# Side-chain replacements in a nanobody against a streptococcal DUF3284 protein

The surface that the binder covers is a face of the target built mainly from beta strands, with a hydrophobic middle and charged side chains at its edges. The target is a DUF3284 domain-containing protein from Streptococcus, possibly a single domain of it, and the binder is a nanobody (VHH). All structures and binding outcomes described here are computed, and none comes from an experiment.

Target sequence: MEVIVSKTTHLSPETLFAVLKKSLKEDYIANTQQNLADSDVKEGLTFVKNYGKNHQNSVRVLVSSFVENHRYEALFSSNRGSQVILYELTSLGDGKTMLRLKQETIPASFVQNLNDYLMSFLFKKSLKRQLSAQLTALINAAS

Starting nanobody: EVQLVESGGGLVQAGGSLRLSCVASGINLSRNVLAWYRQPPGNERDWVATILGPRALYADSVKGRFTVSRDNAKNTLYLQMNSLEPEDTATYYCWDFNNEIWGQGTLVTVSS

Predicted complex (target, then binder):
């Protein structure tokens, strides 16, 4: 299942991307207890997030694309399923930036039935609202 | 005994192609998140490609040249490598994210 949202802003790609990069670095440090040099923030960066009761829940993060000021893509993989998150920043040429967020959800097992289709439709609407709010929060943090 | 065994490495001239295989035993790969990594001589292990369900992700350096795939009936992960360059010289490893297990590696040498 795939959901895409976008927003236009007067903030530069550099300003917006700095927030994404900072967020990734903070997440890495919080979960590994190790500092992360700017030169190591690149595709192939990977780490494990452990959370929940007795560290039972884990998510592996893999940065699958990191193009400064343009694109950040990461895989979040767990035993309950996986997500691919893509941020894209495009200069529109009129002092505006297009900020695009795509979330791709891959379930741990694939089941095709009527209930899955109905729940997918409702979940997609809710997720679209959530991702739009995330873009607003990103713009606000960058402001 | 859980094991991943890579094969298909060898010496190839620049511009050539190779297909690597990673055969699993003791585990079923069909639903797992699987990856190829490579370690150039004297360097760190680098991510190459990941496959999850119908989705494949590639490092920028290999996009358009490498294709990751799997054959669930053979419990095998593949890496098709085309338009090989000397910079692709490395030991290639398969990795299973779900079981956190590495294979032993297969050496690929690309001569100019």
């Amino acid at each position: 299942m795939e959901v895409i949202v976008s927003k236009t802003t007067h903030l530069s790609p550099e300003t917006l991307f700095a927030v994404l990069k900072k967020s990734l670095k903070e997440d890495y440090i919080a979960n590994t207890q190790q500092n992360l040099a700017d030169s190591d923030v690149k595709e192939g960066l990977t780490f494990v997030k452990n959370y929940g009761k007795n560290h039972q829940n884990s998510v592996r993060v893999l940065v699958s694309s990191f193009v400064e000021n343009h694109r950040y893509e990461a895989l979040f993989s767990s035993n309950r399923g996986s997500q691919v998150i893509l941020y894209e920043l495009t200069s529109l040429g009129d002092g505006k930036t297009m900020l695009r967020l795509k979330q791709e959800t891959i379930p741990a097992s694939f089941v095709q039935n009527l209930n899955d289709y109905l729940m997918s439709f409702l979940f997609k609407k809710s997720l679209k609202r959530q991702l739009s709010a995330q873009l607003t929060a990103l713009i606000n943090a960058a402001s | 005994e859980v094991q991943l065994v890579e094969s298909g490495g060898g010496l190839v001239q620049a511009g050539g192609s190779l297909r690597l295989s990673c055969v699993a035993s003791g585990i079923n790969l069909s639903r797992n998140v699987l990856a190829w990594y490579r370690q150039p001589p004297g360097n760190e292990r680098d991510w190459v490609a990941t496959i999850l369900g119908p989705r494949a992700l590639y490092a920028d350096s290999v996009k358009g040249r490498f294709t990751v795939s799997r054959d669930n009936a053979k419990n095998t992960l593949y890496l098709q490598m085309n338009s090989l360059e000397p910079e692709d010289t490395a030991t290639y490893y398969c990795w299973d994210f779900n079981n956190e297990i590495w294979g032993q590696g297969t050496l690929v040498t690309v001569s100019s």

Residues are numbered sequentially along each chain, not by an antibody numbering scheme. In the starting model, binder Trp47, Thr50, Leu52 and Leu57 cover a patch that includes target Leu62, Leu75, Val84 and Ile106. At one edge, binder Arg55 in CDR2 forms salt bridges with target Glu73 and Glu104. At the other, Phe97 and Glu100 in the binder's CDR3 meet target Arg60. Each variant is made from the best design so far and compared with it.

## The charged edges and the hydrophobic patch

The CDR3 replacement p.Glu100Asp is predicted to leave binding about the same. The shorter acid gives up the salt bridge to target Arg60 and only grazes it, while binder Trp95 comes to rest against that arginine. The salt bridge may contribute little, or the new packing may offset its loss. The starting design is retained.

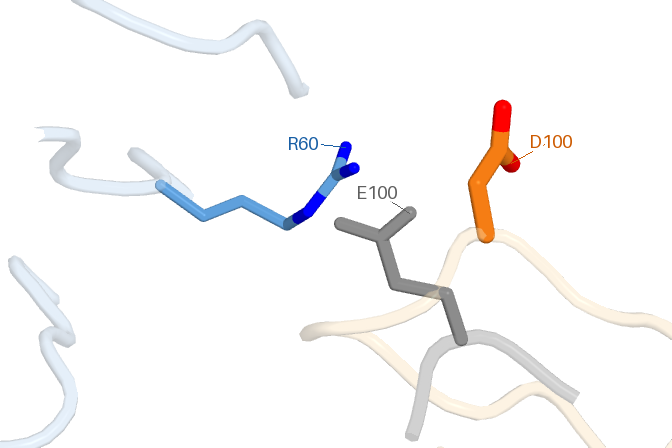
Close-up of p.Glu100Asp beside target Arg60, with the old side chain in gray, the new one in orange and target residues in blue. Dashes in these pictures mark polar contacts in a single prediction; the description keeps to bonds found in a majority of the models.

With p.Arg55Lys/p.Phe97Ile, the nanobody is predicted to bind more weakly, and the pair is dropped. Lysine keeps the salt bridge to target Glu104 but not the one to Glu73, plausibly because its amine cannot span both acids as a guanidinium group can. Isoleucine still lies against target Arg60 but loses Leu62. Either loss could account for the result.

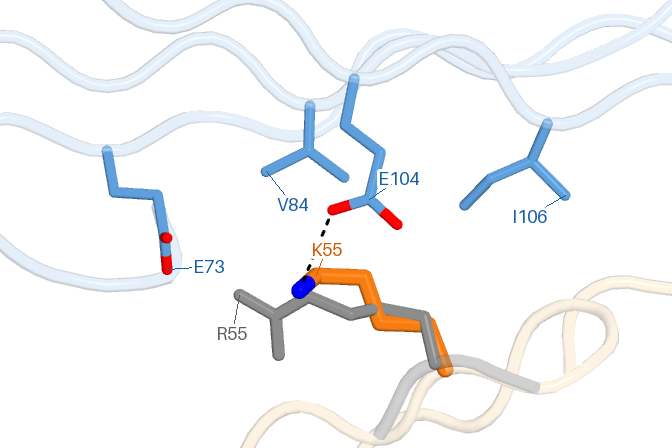
The p.Arg55Lys replacement with target Glu73, Val84, Glu104 and Ile106.

The variant p.Leu57Phe/p.Phe97Lys is predicted to bind much more weakly. Binder Leu57 originally sits on target Ser64, Leu75 and Val84, and Phe97 on target Arg60 and Leu62. The variant has no reliable placement, so its contacts are unknown. A ring at 57 may crowd the patch, and a lysine at 97 may be repelled by Arg60.

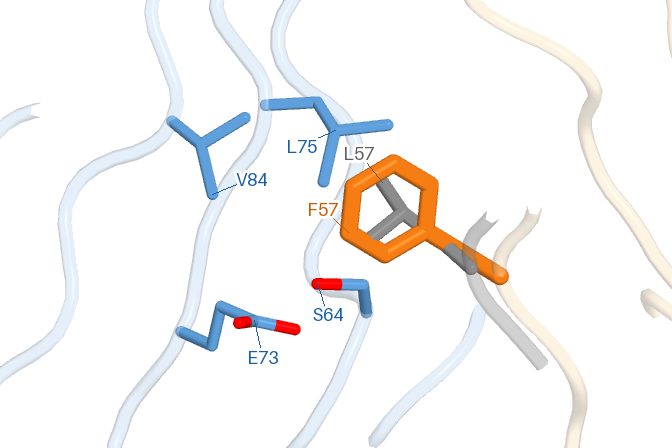
The p.Leu57Phe replacement with target Ser64, Glu73, Leu75 and Val84.

Much weaker binding is also predicted for p.Val33Phe/p.Arg55Phe/p.Tyr58Asn/p.Glu100Phe. Binder Val33 in CDR1 and Tyr58 in CDR2 make only glancing contact beforehand, but Arg55 and Glu100 supply the salt bridges at both edges, which phenylalanine cannot form. The model settles on no clear arrangement, and the individual effects cannot be separated.

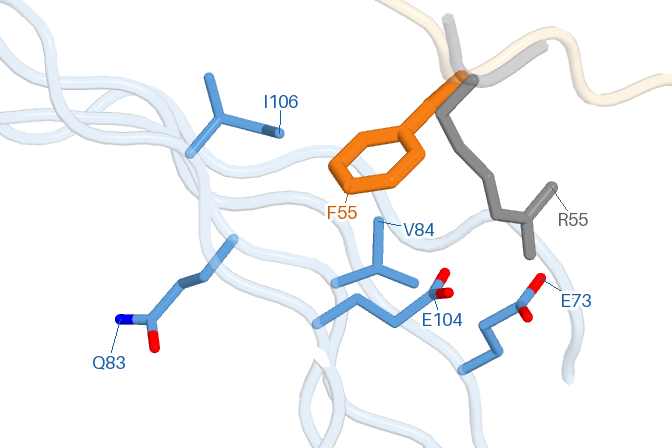
The p.Arg55Phe replacement with target Glu73, Val84, Glu104 and Ile106.

The combination p.Arg31Lys/p.Arg55His/p.Leu57Val/p.Phe97Ile is predicted to bind far more weakly, with no dependable docking. Binder Arg31 in CDR1 only brushes target Ala108 and Phe110, so the other sites seem likelier causes. Histidine is shorter than arginine and mostly neutral, a poor match for target Glu73 and Glu104, and the smaller side chains at 57 and 97 may cover less of the hydrophobic patch.

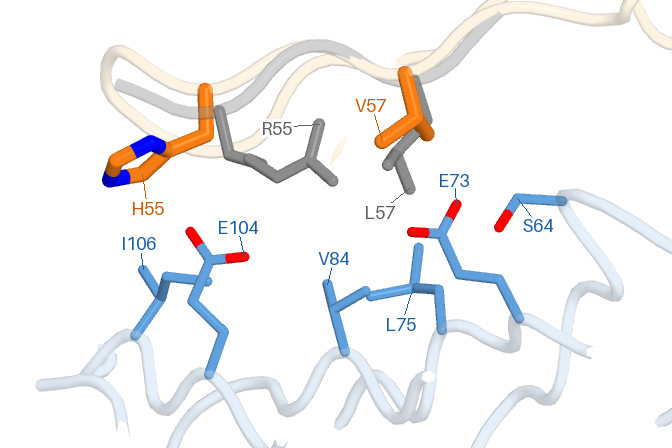
The p.Arg55His/p.Leu57Val replacements, laid onto the earlier pose, with target Glu73, Leu75, Val84 and Glu104.

For p.Thr50Ile/p.Leu52Arg/p.Leu57Arg/p.Ala59Pro, all in CDR2, predicted binding is much weaker. Before the change, binder Thr50 rests on target Leu62, Leu52 on target Leu75 and Ile106, and Leu57 on the same patch, while Ala59 skims target Glu43. No trustworthy complex emerges. Burying arginines against aliphatic side chains is probably costly, and proline may also distort the backbone.

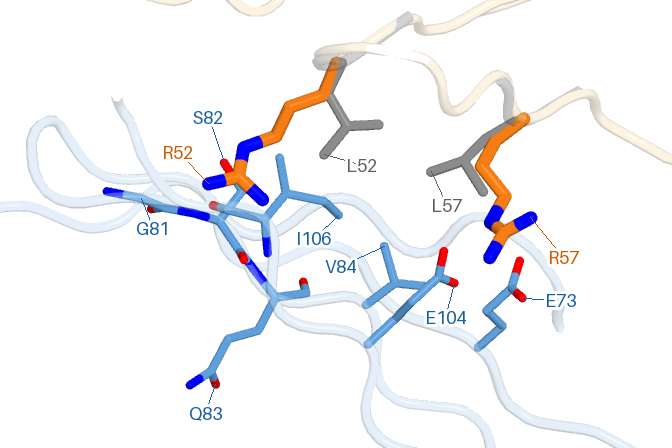
The p.Leu52Arg/p.Leu57Arg replacements, laid onto the earlier pose, with target Glu73, Val84, Glu104 and Ile106.

On its own, p.Arg55Pro is predicted to bind much more weakly and leaves the binder without a settled position. Proline can supply neither the salt bridges to target Glu73 and Glu104 nor the long side chain that lies against target Ile106. This single replacement shows that position 55 matters, although backbone strain may add to the effect of the lost charge.

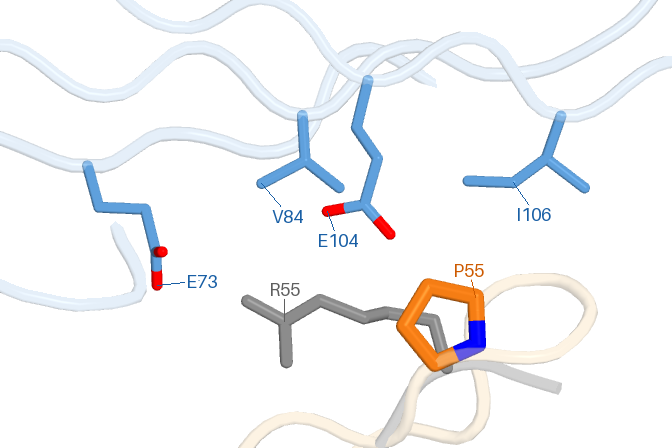
The p.Arg55Pro replacement, laid onto the earlier pose, with target Glu73, Val84, Glu104 and Ile106.

## CDR3 at target Arg60, and the periphery

The variant p.Arg31Lys/p.Leu57Gly/p.Tyr58Glu/p.Phe97His is predicted to bind far more weakly, and its placement is uncertain. Binder positions 31 and 58 contribute little contact beforehand. Glycine removes the side chain that covers target Leu75 and Val84, and histidine offers a more polar ring to target Leu62, so lost hydrophobic contact is a reasonable inference. The starting design is still the best so far.

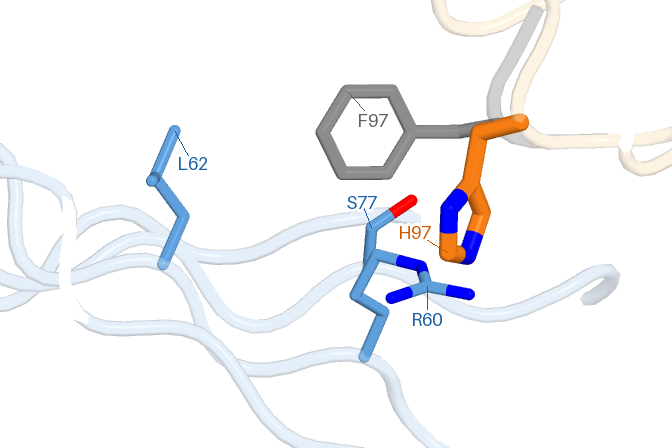
The p.Phe97His replacement, laid onto the earlier pose, with target Arg60, Leu62 and Ser77.

The variant p.Arg31Asn/p.Tyr58Gly/p.Phe97Met/p.Glu100Asp is predicted to bind more tightly and becomes the best design so far. Binder Asn31 sits against target Ala108, which arginine only brushed, and Gly58, like the tyrosine, hardly meets target Ser64. Flexible, nonpolar Met97 preserves the packing on target Arg60 and Leu62. Here Asp100 does form a salt bridge with Arg60, and binder Trp95 packs on it too. Binder Leu57 loses target Val84, but binder Lys63 is no longer close to the like charge of target Arg71. No single replacement can be credited, and p.Glu100Asp alone made little difference.

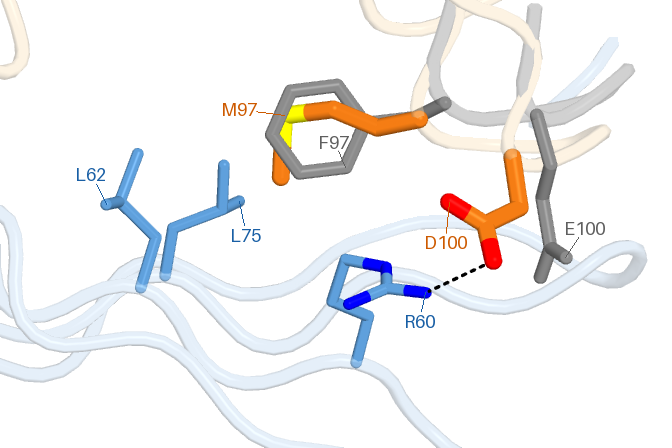
The p.Phe97Met/p.Glu100Asp replacements with target Arg60, Leu62 and Leu75.

Adding p.Arg55Met/p.Ala59Asn gives a design predicted to bind much more weakly, and it is set aside. In the parent, binder Arg55 pairs with target Glu104 and lies on Ile106. Methionine touches target Val84 and Glu104 but has no charge for a salt bridge, and binder Leu52 loses target Leu75. Asn59, like alanine, only skims target Glu43. The missing charge is the likelier cause, in line with the earlier variants at 55.

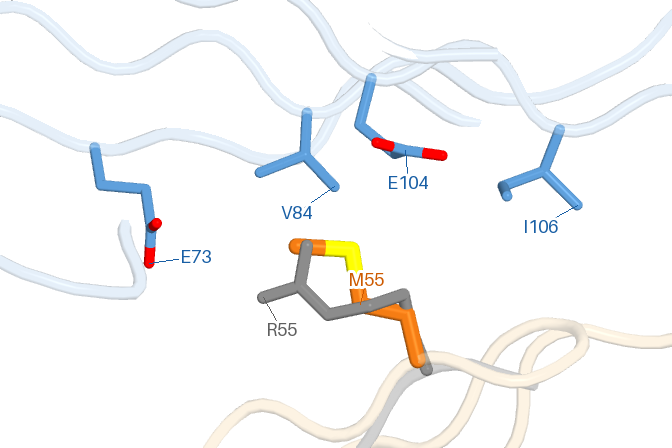
The p.Arg55Met replacement with target Glu73, Val84, Glu104 and Ile106.

Predicted binding is essentially unchanged by p.Asn31Asp. The aspartate keeps the contact with target Ala108 and adds one with Ser109, which suggests that this peripheral site accepts either an amide or an acid. Asn31 stays in the design.

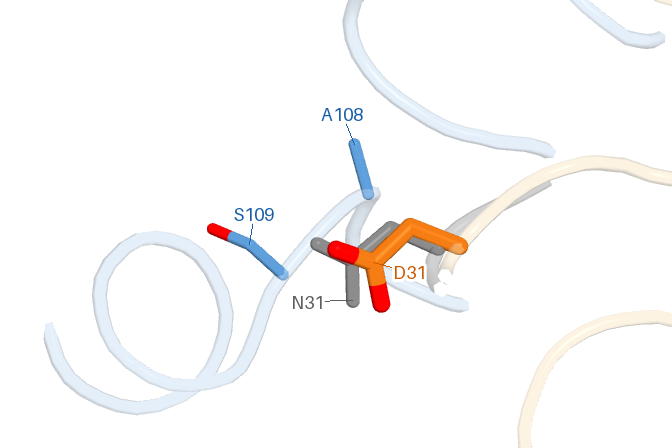
The p.Asn31Asp replacement with target Ala108 and Ser109.

## CDR2 around target Leu75 and Ile106

With p.Ala59Gly, the binder is predicted to bind more weakly, so alanine is kept. Both residues make only marginal contact with target Glu43, and the differences lie elsewhere. Binder Leu52 trades target Leu75 for Val84 and binder Leu57 loses target Ser64, while CDR3 gains contacts with target Ser77 and Arg60. Glycine next to Gly58 may loosen the backbone that positions CDR2.

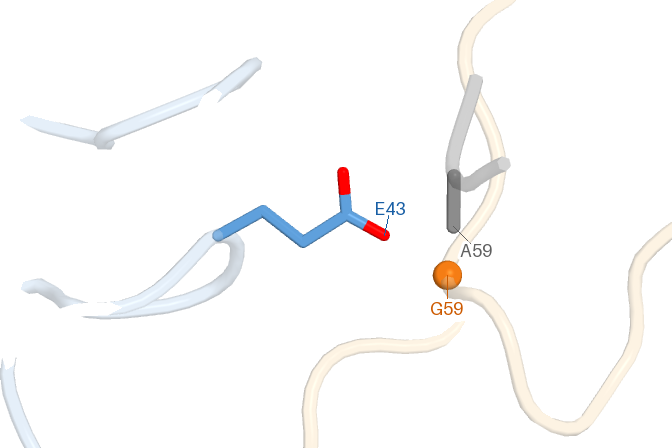
The p.Ala59Gly replacement beside target Glu43.

The single replacement p.Leu52Val is predicted to bind more tightly and is carried forward. Valine packs on target Leu75 and Ile106 just as leucine does, so the contacts do not explain the gain. A compact, beta-branched side chain may fit the space with less strain.

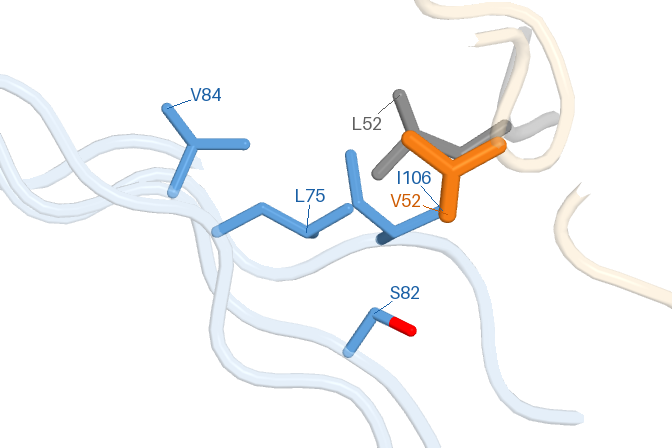
The p.Leu52Val replacement with target Leu75, Ser82, Val84 and Ile106.

The variant p.Val52Ile/p.Gly53Phe/p.Ala59Leu/p.Met97Arg is predicted to bind more weakly and is not adopted. It docks in a different pose. Binder Ile52 keeps target Leu75 but exchanges Ile106 for Glu73 and Val84, and Phe53 makes no stable contact where glycine grazed Ile106. Binder Leu59 moves from near target Glu43 onto the region of Arg60 and Leu62. Binder Arg97 leaves that region and forms a salt bridge with target Glu104. These contacts belong to a rearranged interface and say little about each replacement in the original pose.

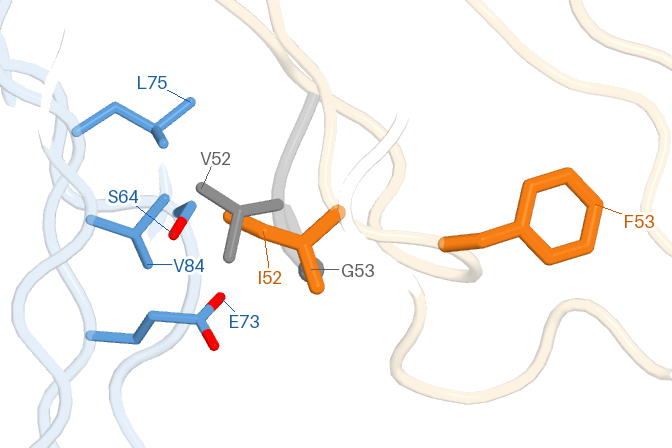
The p.Val52Ile/p.Gly53Phe replacements, with the old binder laid onto the new pose, near target Ser64, Glu73, Leu75 and Val84.

Far weaker binding is predicted for p.Val52Asn/p.Gly53Glu, which cannot be placed with confidence. An amide replaces the valine on target Leu75 and Ile106, and an acid replaces the glycine beside Ile106. Both would probably shed water without finding a polar partner there. Val52 and Gly53 remain.

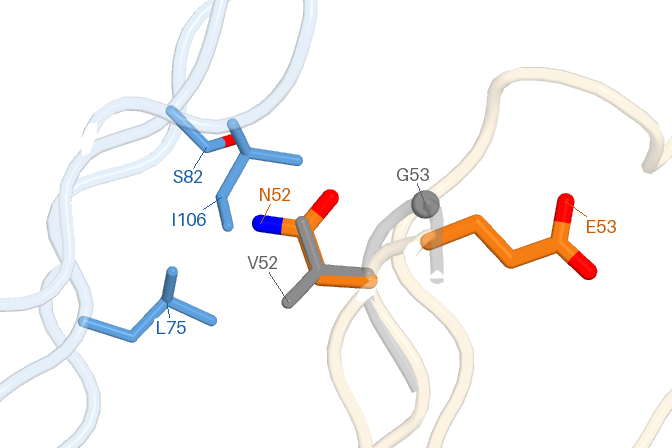
The p.Val52Asn/p.Gly53Glu replacements, laid onto the earlier pose, with target Leu75, Ser82 and Ile106.

## CDR1 and CDR3 at target Ser77

With p.Val33Thr/p.Asn98Leu, the nanobody is predicted to bind more tightly, making this the best design so far. Binder Val33 only brushes target Leu75, Ser77 and Ser82, whereas threonine, of similar size but with a hydroxyl, packs against Ser77 and hydrogen-bonds to it. Binder Asn98 has no lasting contact, while leucine lies on target Ser77 and Ser78. Binder Trp47 loses a contact with target Glu43. Both new side chains plausibly help, but neither is tested alone.

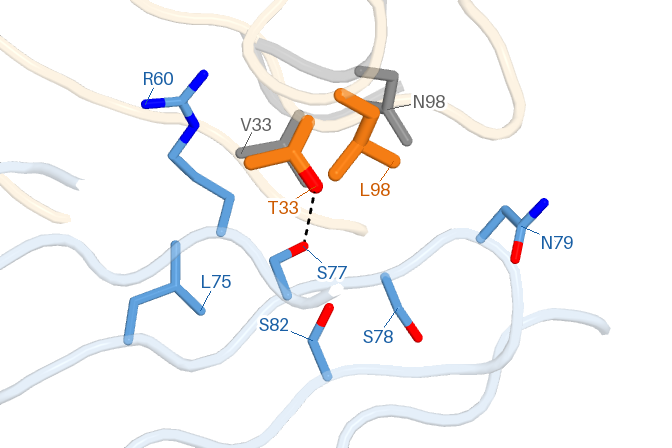
The p.Val33Thr/p.Asn98Leu replacements with target Leu75, Ser77, Ser78 and Ser82.

The replacement p.Thr33Trp is predicted to bind much more weakly, and threonine is retained. Tryptophan spreads across target Arg60, Leu62, Leu75 and Ser77, and binder Leu98 gains target Asn79, but the hydrogen bond to Ser77 disappears. Wider contact does not make for a better fit here, perhaps because the ring crowds a space suited to a small residue.

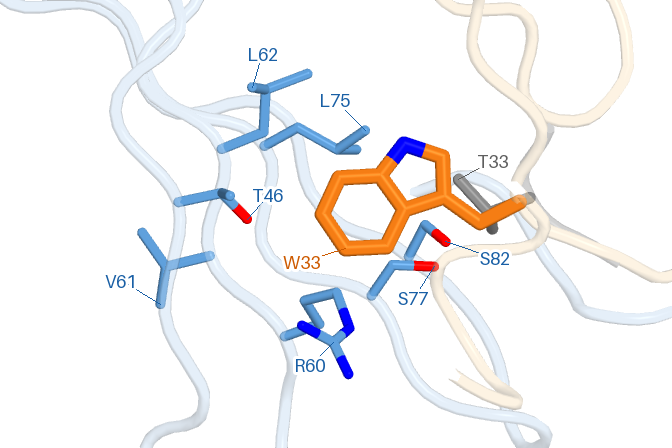
The p.Thr33Trp replacement with target Arg60, Leu62, Leu75 and Ser77.

The variant p.Thr33Asp/p.Val52Thr/p.Met97Leu/p.Leu98Ser is predicted to bind more weakly and is not kept. Binder Asp33 hydrogen-bonds to target Ser82 as well as Ser77, Thr52 keeps valine's contacts, and Asp100 regains its salt bridge with target Arg60. However, binder Leu97 loses methionine's packing on target Leu62 and its backbone hydrogen bond to Arg60. Binder Thr50 also loses Leu62, and Ser98 only grazes the area around target Ser77. Reduced packing may outweigh the added polar contacts.

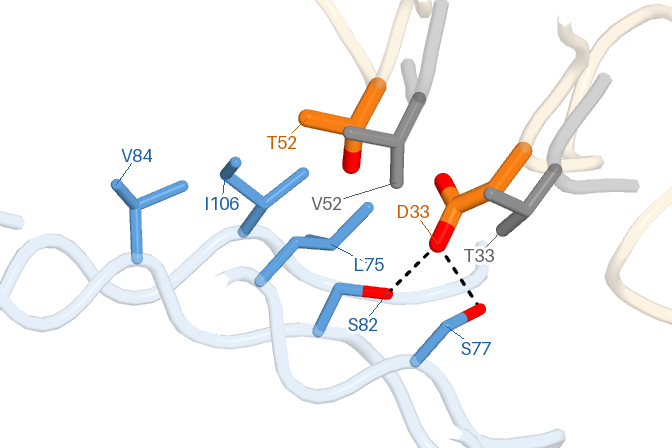
The p.Thr33Asp/p.Val52Thr replacements with target Leu75, Ser77, Ser82 and Ile106.

## The resulting interface

The best design overall carries p.Arg31Asn/p.Val33Thr/p.Leu52Val/p.Tyr58Gly/p.Phe97Met/p.Asn98Leu/p.Glu100Asp. It is predicted to bind much more tightly than the starting nanobody, and its interface is modelled with confidence.

Final nanobody: EVQLVESGGGLVQAGGSLRLSCVASGINLSNNTLAWYRQPPGNERDWVATIVGPRALGADSVKGRFTVSRDNAKNTLYLQMNSLEPEDTATYYCWDMLNDIWGQGTLVTVSS

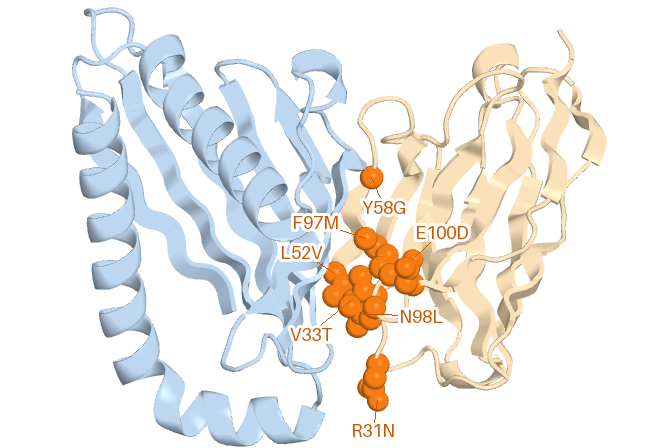
The whole final complex, with the target in pale blue, the binder in pale orange and the side chains that differ from the start as orange spheres.

The predictions favor arginine at binder position 55, facing target Glu73 and Glu104. Every variant that replaces it fares worse, although only proline is tried alone. Over the hydrophobic patch, they favor valine at binder position 52, on target Leu75 and Ile106, and retaining Leu57, on target Ser64 and Leu75. Binder Trp47, never varied, and Thr50 cover target Leu62.

In CDR3, the favored designs have a nonpolar residue at 97 that reaches both target Arg60 and Leu62, as methionine does, with binder Trp95 also against Arg60. Near target Ser77, they have a small hydrogen-bonding residue at binder position 33 and leucine at 98. Binder positions 31 and 100 appear more tolerant, accepting asparagine or aspartate and either acid, respectively.

The predictions argue against losing the charge at binder position 55, a bulky ring at 33 and glycine at 59. On the less direct evidence of combined replacements, they also disfavor polar or charged side chains at binder positions 52, 57 and 97, where they would face the target's hydrophobic patch.